The target is a putative phosphoglycerate mutase from Kribbella: MNALDARRHSQGRLILVRHGETAWSRTGRYTGRTDLPLTREGERQASTLHPYLAGREYGAVLTSPLSRARRTAALAGFTAEVEQNLVEWDYGPLEGRTEHEITTAVGRYWSIWDASAPDGFAPREPLAEVATRADQALGRVLPVLETGSDVLVFAHAHLLRILAARLLQLPSRSAAKFALSPASASVFSCRDGDWAVVGWNFTPWRCHEATRPQPLPTR

The starting design is a 64-residue minibinder: MTKREKELVKKVKELSKDKKWKPKKFDLSEDELAFLVIYLVENGYLFEIQELKKNKYLIRIKKR

Structure prediction before any mutation:
């Protein structure tokens, strides 16, 4: 490795934003490809992202094609470019159902992360395919970060949790261990090919007095 | 585990018993934060992390 290669490992930060509340996220219903709008509360949540994310320059701002993510980006003050690979998990037969409704119908323990789900109770899109397209979205992100510029991404709970697991070189099903709130921001740094969490699931709209919203720290 | 890592684990377990879900300040190097995140994930904790400035974080930790 020459000295030029070592110097090119100076990186920008990757900021991941989950869209604001929808009617189905409020009631715990799987929302994949169904293109629901933000609730009024979801719009309020998304607007609180603006003062937190403002004041930085982003080399790219990307969004899922689904309207709830695009609207969140717009309310946060950004014009975002669509990245199709950021679309939510295609739940298929699980779409619009709660975990409780599914578990009741199955009649026993059920988890979307469980590879042994009974017929009719597995998502249409396998976890491995979601992980593959999360990696493809990263492929679009990495060149921008390598210039030292930050990248901002607006997308969905399961997609972003899977992406986080991938960044940390954990099995994709480790995404089950992460939690993301609506209109939350999570921040990753990358140095010499090593990714690290430097922020996770911060919700400007829920700040306590002691944590008063402040702009995202530079560097 | 190092002595520091054992101290962080002990603090996590103490904070996870607090029903208030209140953010606490942590002074952590980048390596210490990386250890903490992996520990929280592997042990099934809910957590939120806000960077205040280099090596200073507000972290909320709760048992699932």
């Amino acid at each position: 490795m020459n000295a030029l290669d070592a110097r090119r490992h100076s990186q920008g930060r990757l900021i991941l934003v989950r869209h604001g509340e929808t009617a189905w996220s409020r009631t715990g219903r799987y929302t994949g490809r169904t293109d629901l709008p933000l609730t009024r509360e979801g719009e309020r949540q998304a607007s609180t992202l603006h003062p937190y994310l403002a004041g930085r320059e982003y080399g790219a701002v990307l969004t899922s094609p689904l309207s709830r993510a695009r609207r969140t980006a717009a309310l946060a003050g950004f014009t975002a470019e669509v990245e199709q690979n950021l679309v939510e998990w295609d739940y298929g037969p699980l779409e619009g159902r709660t975990e409780h409704e599914i578990t009741t119908a199955v009649g026993r323990y059920w988890s979307i992360w469980d590879a042994s789900a009974p017929d009719g109770f597995a998502p249409r899109e396998p976890l491995a395919e979601v992980a593959t397209r999360a990696d493809q979205a990263l492929g679009r992100v990495l060149p921008v970060l390598e210039t030292g510029s930050d990248v901002l991404v607006f997308a969905h709970a399961h997609l972003l949790r899977i992406l986080a697991a991938r960044l940390l070189q954990l099995p994709s099903r480790s995404a089950a261990k992460f939690a993301l709130s609506p209109a939350s921001a999570s921040v990753f740094s990358c140095r010499d090919g090593d990714w690290a969490v430097v922020g996770w699931n911060f919700t400007p709209w829920r700040c306590h007095e002691a944590t008063r919203p402040q702009p995202l720290p530079t560097r | 585990m190092t002595k520091r890592e054992k101290e962080l684990v002990k603090k996590v377990k103490e904070l996870s018993k607090d029903k208030k879900w209140k953010p606490k300040k942590f002074d952590l190097s980048e390596d210490e934060l990386a250890f903490l995140v992996i520990y929280l994930v592997e042990n099934g904790y809910l957590f939120e992390i806000q960077e205040l400035k280099k090596n200073k974080y507000l972290i909320r930790i709760k048992k699932r």

The site centers on a target strand running through V197 to W200. Binder I49, on strand 2, pairs with the backbone of W200, while binder helix 2 lies against target L170, K177, F178 and V197. Around this largely nonpolar center, binder E30, E48 and E51 form salt bridges with target R191, R206 and R13, respectively. All structures and binding effects here are computational predictions, not experimental measurements.

## Mutant 1: position 30

The effect of E30F on predicted binding is favorable. The glutamate on helix 2 gives up its salt bridge to target R191, and the new ring rests against target S189, C190, R191 and A196. Binder D31 takes over the bridge, so the design appears to gain a packed surface while keeping the charge pair. This becomes the running best.

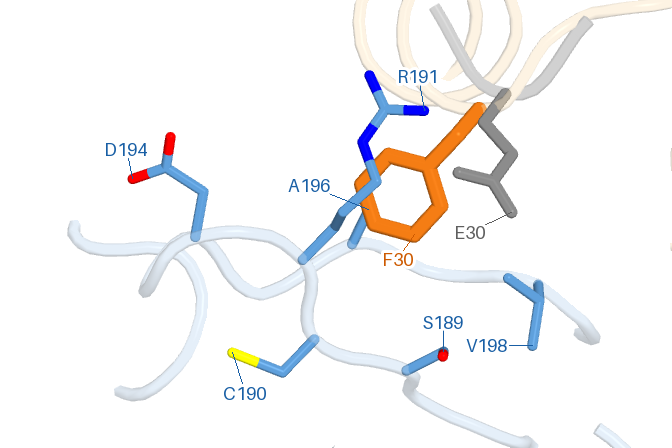
E30F beside target S189, C190, R191 and A196, with the old side chain gray, the new one orange and target residues blue. Throughout, dashed lines are the polar contacts of just the one model drawn; the text follows the consensus of the predictions, so the two can differ.

## Mutant 2: positions 30 and 41

F30Q/V41Y makes modelled binding weaker. Q30 hydrogen-bonds to target R191 but abandons the rest of the ring's patch. On the same helix, Y41 trades target K177 for W200, and binder F47 loses touch with target F178. Either mutation could be responsible, and neither is kept.

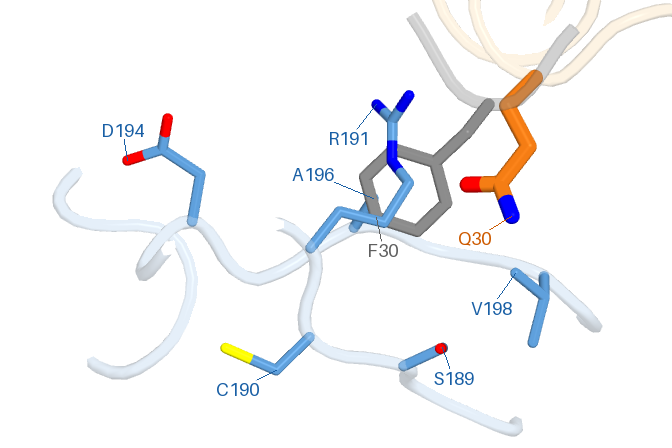
F30Q near target S189, R191 and A196.

## Mutant 3: positions 31, 33 and 48

With D31F/L33F/E48F, predicted affinity falls sharply. No reliable pose emerges, so only the old contacts can be read. D31 and E48 paired with target R191 and R206, and L33 lay against target V198. Phenylalanine cannot replace a salt bridge, a plausible but unseparated cause of the loss.

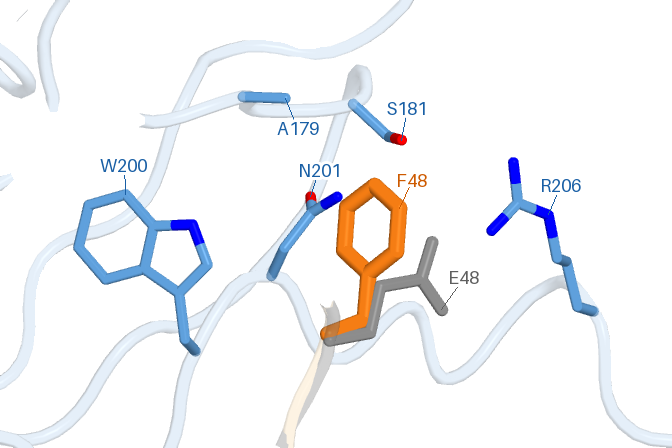
E48F overlaid on the earlier pose, near target N201 and R206.

## Mutant 4: positions 30 and 49

The computed effect of F30T/I49E on binding is strongly detrimental. Again the binder cannot be placed with confidence. Threonine is probably too short to cover the patch around target A196, while glutamate would bring a charge to where isoleucine met target G199 and W200.

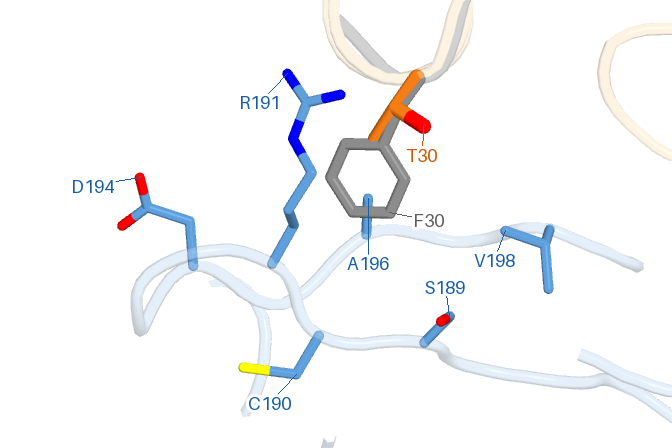
F30T overlaid on the earlier pose, near target S189, R191 and A196.

## Mutant 5: positions 34 and 49

A34P/I49V makes predicted binding much weaker. P34, like the alanine, only grazes target A196, and V49 keeps the backbone pairing with target W200. Binder F30 and F47, however, lose target C190 and F178, respectively. Proline may distort helix 2, although the smaller valine could also contribute.

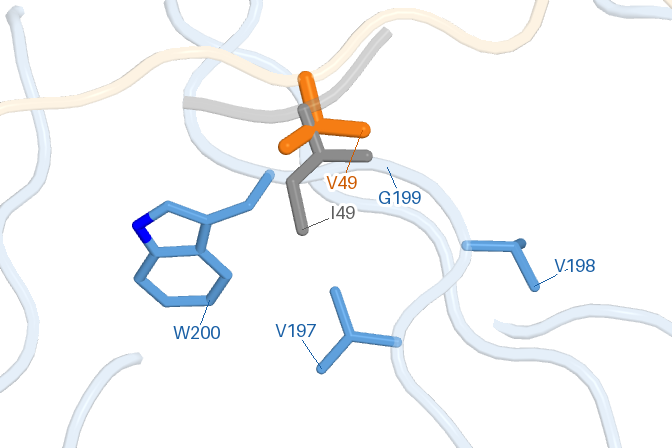
I49V against target G199 and W200.

## Mutant 6: position 49

For I49L, modelled affinity goes down. Leucine retains the strand pairing and even extends to target V197 and V198, but binder F47 parts from target F178. Isoleucine branches next to the backbone, which suits a strand, and its shape may also seat the neighboring residues better. The running best keeps I49.

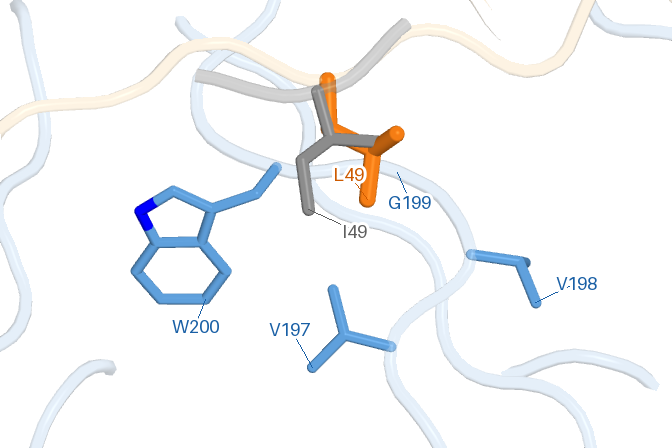
I49L along target V197 to W200.

## Mutant 7: position 44

The effect of G44W on predicted binding is roughly neutral. The loop glycine only brushed target K177, whereas tryptophan lies against both A176 and K177. Added surface at this edge of the site seems to be worth little, and the mutation is not retained.

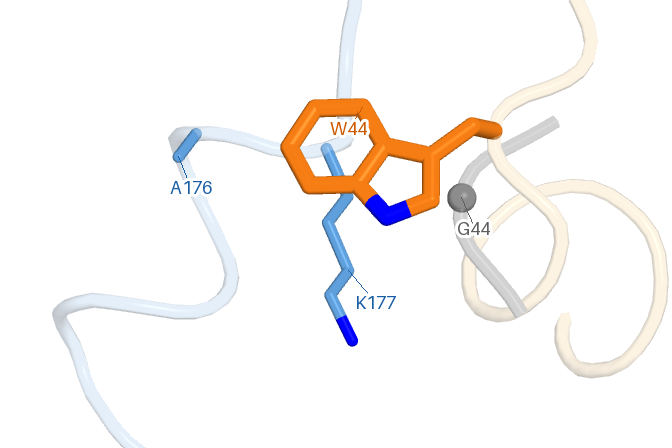
G44W beside target A176 and K177.

## Mutant 8: positions 38, 61 and 64

I38R/I61V/R64G makes computed binding stronger. On helix 2, R38 exchanges nonpolar contact with target L170 for a hydrogen bond to the backbone of target L168. Position 61, on strand 3, has no lasting target contact either way. The terminal R64 had none left in the running best, and G64 only skims target K177, which binder L46 now engages. No mutation can be credited alone, and all three enter the running best.

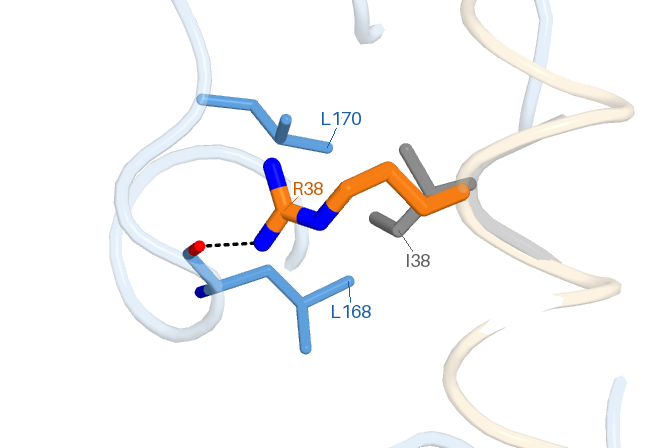
I38R near target L168 and L170.

## Mutant 9: positions 34 and 49

With A34K/I49V, predicted affinity drops. K34 reaches past target A196 to form a salt bridge with D194, and V49 preserves the strand contacts. Meanwhile, binder D31 loses target R191 and binder L46 loses target K177. Both mutants containing valine here fare worse, which casts suspicion on it without isolating it.

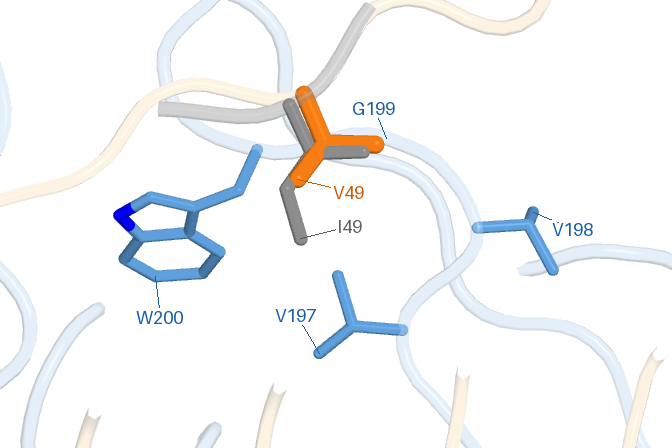
I49V beside target G199 and W200.

## Mutant 10: position 45

Y45G has an essentially neutral effect on modelled binding. This strand 2 tyrosine made only glancing contact with target K177, and glycine makes no steady contact. Binder L46 also leaves K177, suggesting that this rim contributes little. The running best is unchanged.

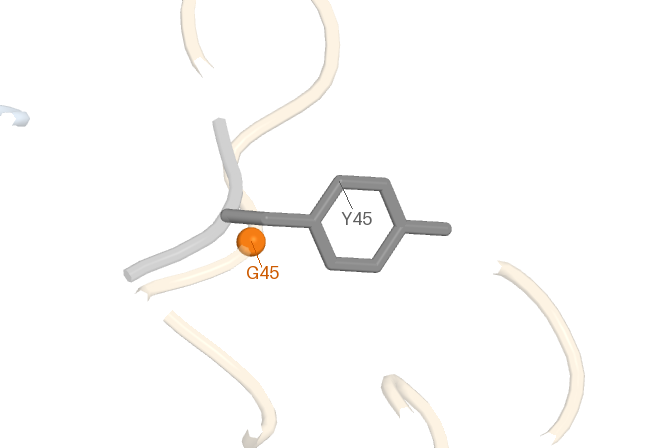
Y45G, with no target residue close enough to be drawn.

## Mutant 11: position 49

I49F makes predicted binding far weaker. Like leucine, the ring spreads across target V197 to W200 and keeps the backbone pairing. Binder R38 and L46 lose their holds on target L168 and K177, so the extra bulk may shift the binder. Touching more residues is no guarantee of a better fit.

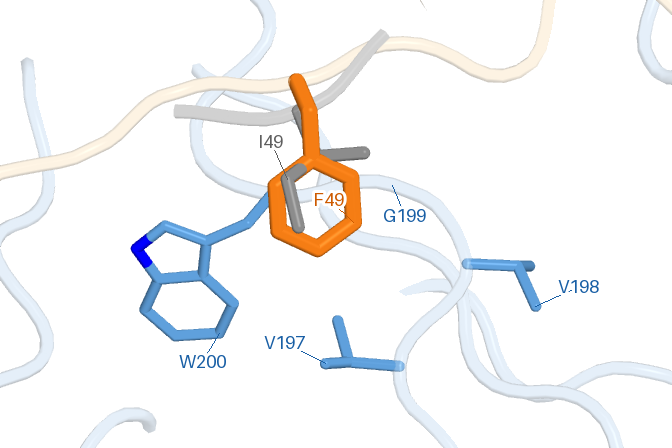
I49F along target V197 to W200.

## Mutant 12: position 30

For F30M, computed affinity declines steeply. Methionine keeps target R191 but loses S189, C190 and A196, and the contacts of binder R38 and L46 disappear too. Nonpolar character alone seems insufficient: this patch apparently suits a broad, rigid ring better than a flexible chain.

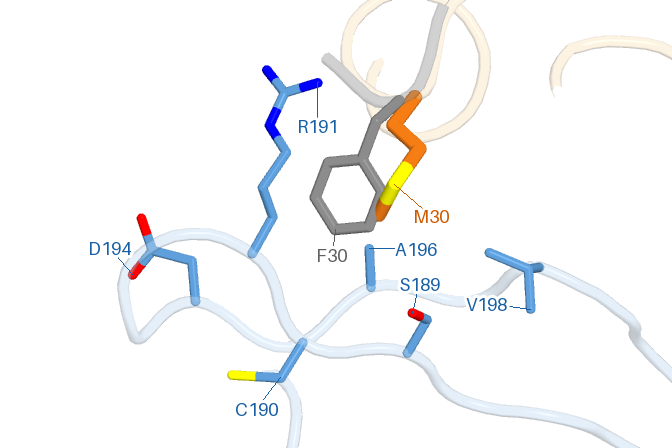
F30M near target S189, R191 and A196.

## Mutant 13: positions 48, 49 and 57

The effect of E48R/I49N/Y57R on predicted binding is severely detrimental. There is no dependable pose to inspect. R48 would face target R206 with a like charge, N49 would put a polar group by target W200, and R57 removes a strand 3 ring from target V198. Any of these could do harm.

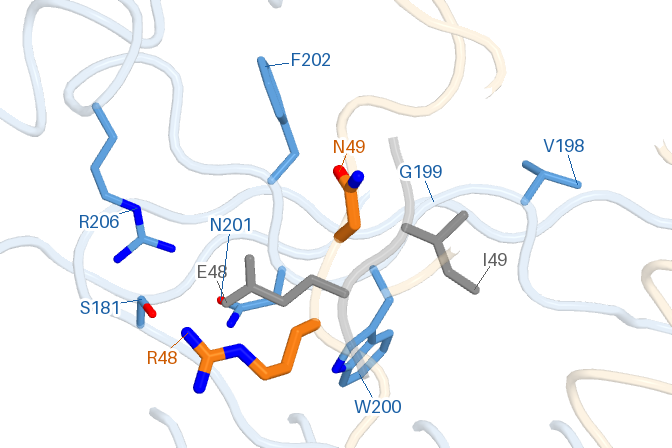
E48R and I49N overlaid on the earlier pose, near target G199, W200, N201 and R206.

## Mutant 14: position 30

F30P makes modelled binding much weaker. Proline holds none of the ring's target contacts, and binder D31 loses its bridge to target R191. The vacated patch is a likely cause, perhaps compounded by altered helix geometry. F30 stays.

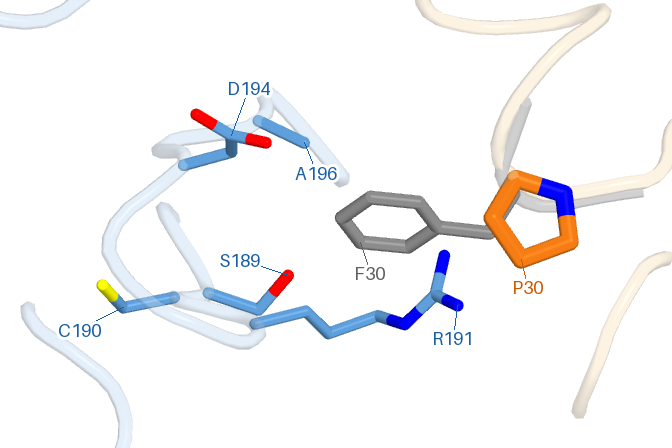
F30P near target S189, R191 and A196.

## Mutant 15: positions 11 and 34

With K11I/A34R, predicted affinity rises. Where alanine scarcely reached target A196, R34 lies along D194, W195 and A196, forming a salt bridge to D194 and a hydrogen bond to the W195 backbone. Binder F30 also gains target D194, though binder R38 loses its hydrogen bond.

Arginine's broad guanidinium group can serve both partners, whereas the earlier lysine made no bond to W195. Position 11, on helix 1, has no steady target contact, so A34R is the likelier contributor, though it is not tested alone. Both mutations join the running best.

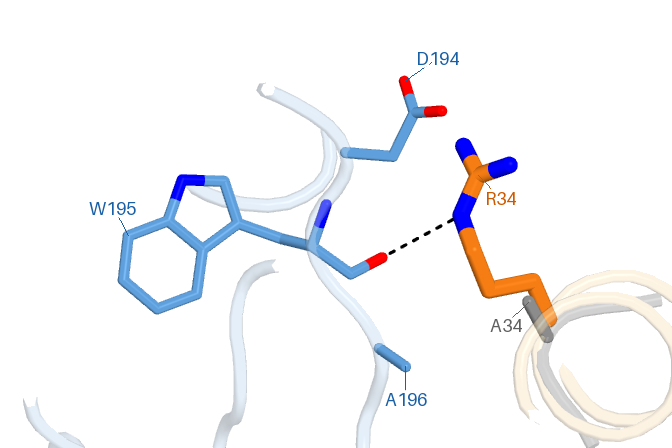
A34R against target D194, W195 and A196.

## Mutant 16: position 54

The computed effect of K54P on binding is about neutral. Neither residue engages the target consistently, and the binder loop appears to tolerate proline. The mutation is not carried forward.

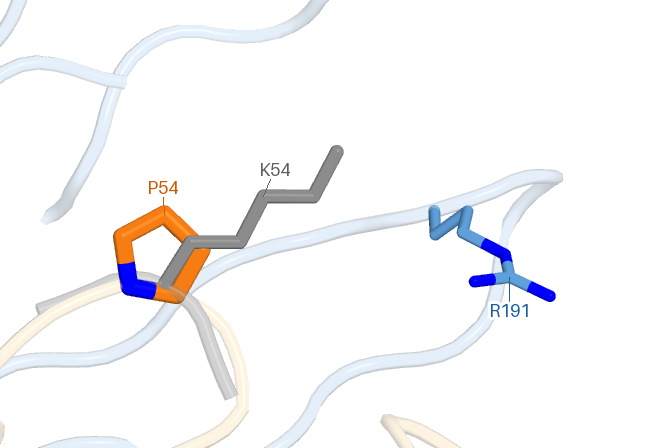
K54P with target R191 nearby.

## Mutant 17: positions 33, 51 and 60

L33A/E51Q/R60V makes predicted binding far weaker. A33 no longer reaches target V198. Q51, on strand 2, gains a backbone hydrogen bond with V198 but loses the salt bridge to target R13 and the contact with P217. V60 removes a positive charge near target R206, yet any relief seems outweighed. The running best stands.

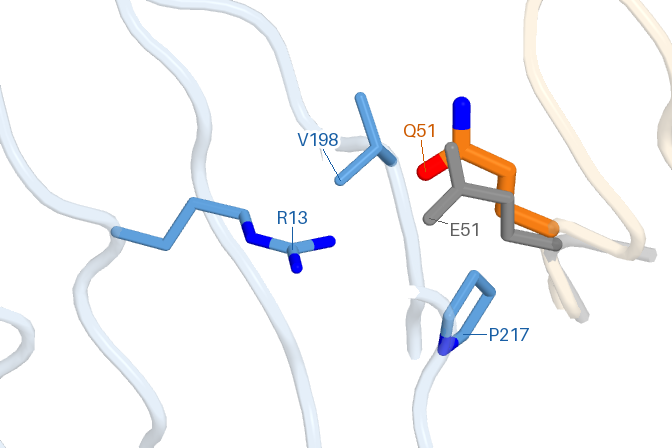
E51Q among target R13, V198 and P217.

## Mutant 18: positions 38 and 48

For R38W/E48M, modelled affinity falls a long way. R38 was only skirting target L168 to L170, and tryptophan finds no stable contact. M48 still touches target N201 but forfeits the hydrogen bond to it and the salt bridge to R206. Those polar losses are the more evident explanation, although tryptophan may share the blame. Neither mutation is kept.

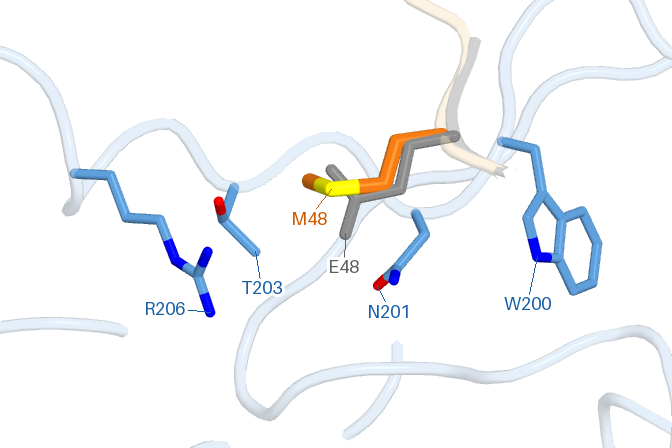
E48M near target N201 and R206.

## What the target asks of a binder

The best design overall is mutant 15, which carries K11I/E30F/A34R/I38R/I61V/R64G relative to the start: MTKREKELVKIVKELSKDKKWKPKKFDLSFDELRFLVRYLVENGYLFEIQELKKNKYLIRVKKG

It is predicted to bind far better than the starting design, and its interface is modelled with confidence.

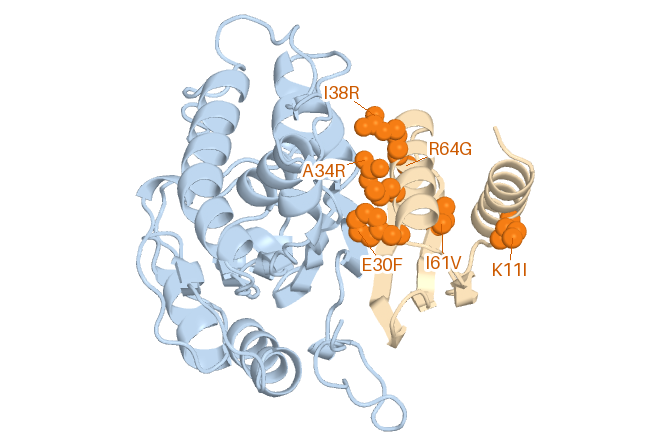
The final complex, with the target pale blue, the binder pale orange and side chains that differ from the start as orange spheres.

The predictions most clearly favor phenylalanine at binder position 30, covering target S189, C190, R191 and A196, and isoleucine at 49, on a strand paired with target W200. Binder L33, V37, V41, F47 and Y57 supply further nonpolar contact with target F178, V197, V198 and W200, though none is tested alone.

Around this center, the predictions favor complementary charges: arginine at binder position 34 for target D194 and the W195 backbone, and glutamates at 48 and 51 for target R206 and R13. This evidence comes from combined mutations and is less certain.

The models argue against flexible, small or polar replacements at 30, larger or differently branched side chains at 49, proline at the helix 2 positions tried, and removal of the acids that face target arginines. The mutations tried at binder positions 44, 45 and 54 make little predicted difference.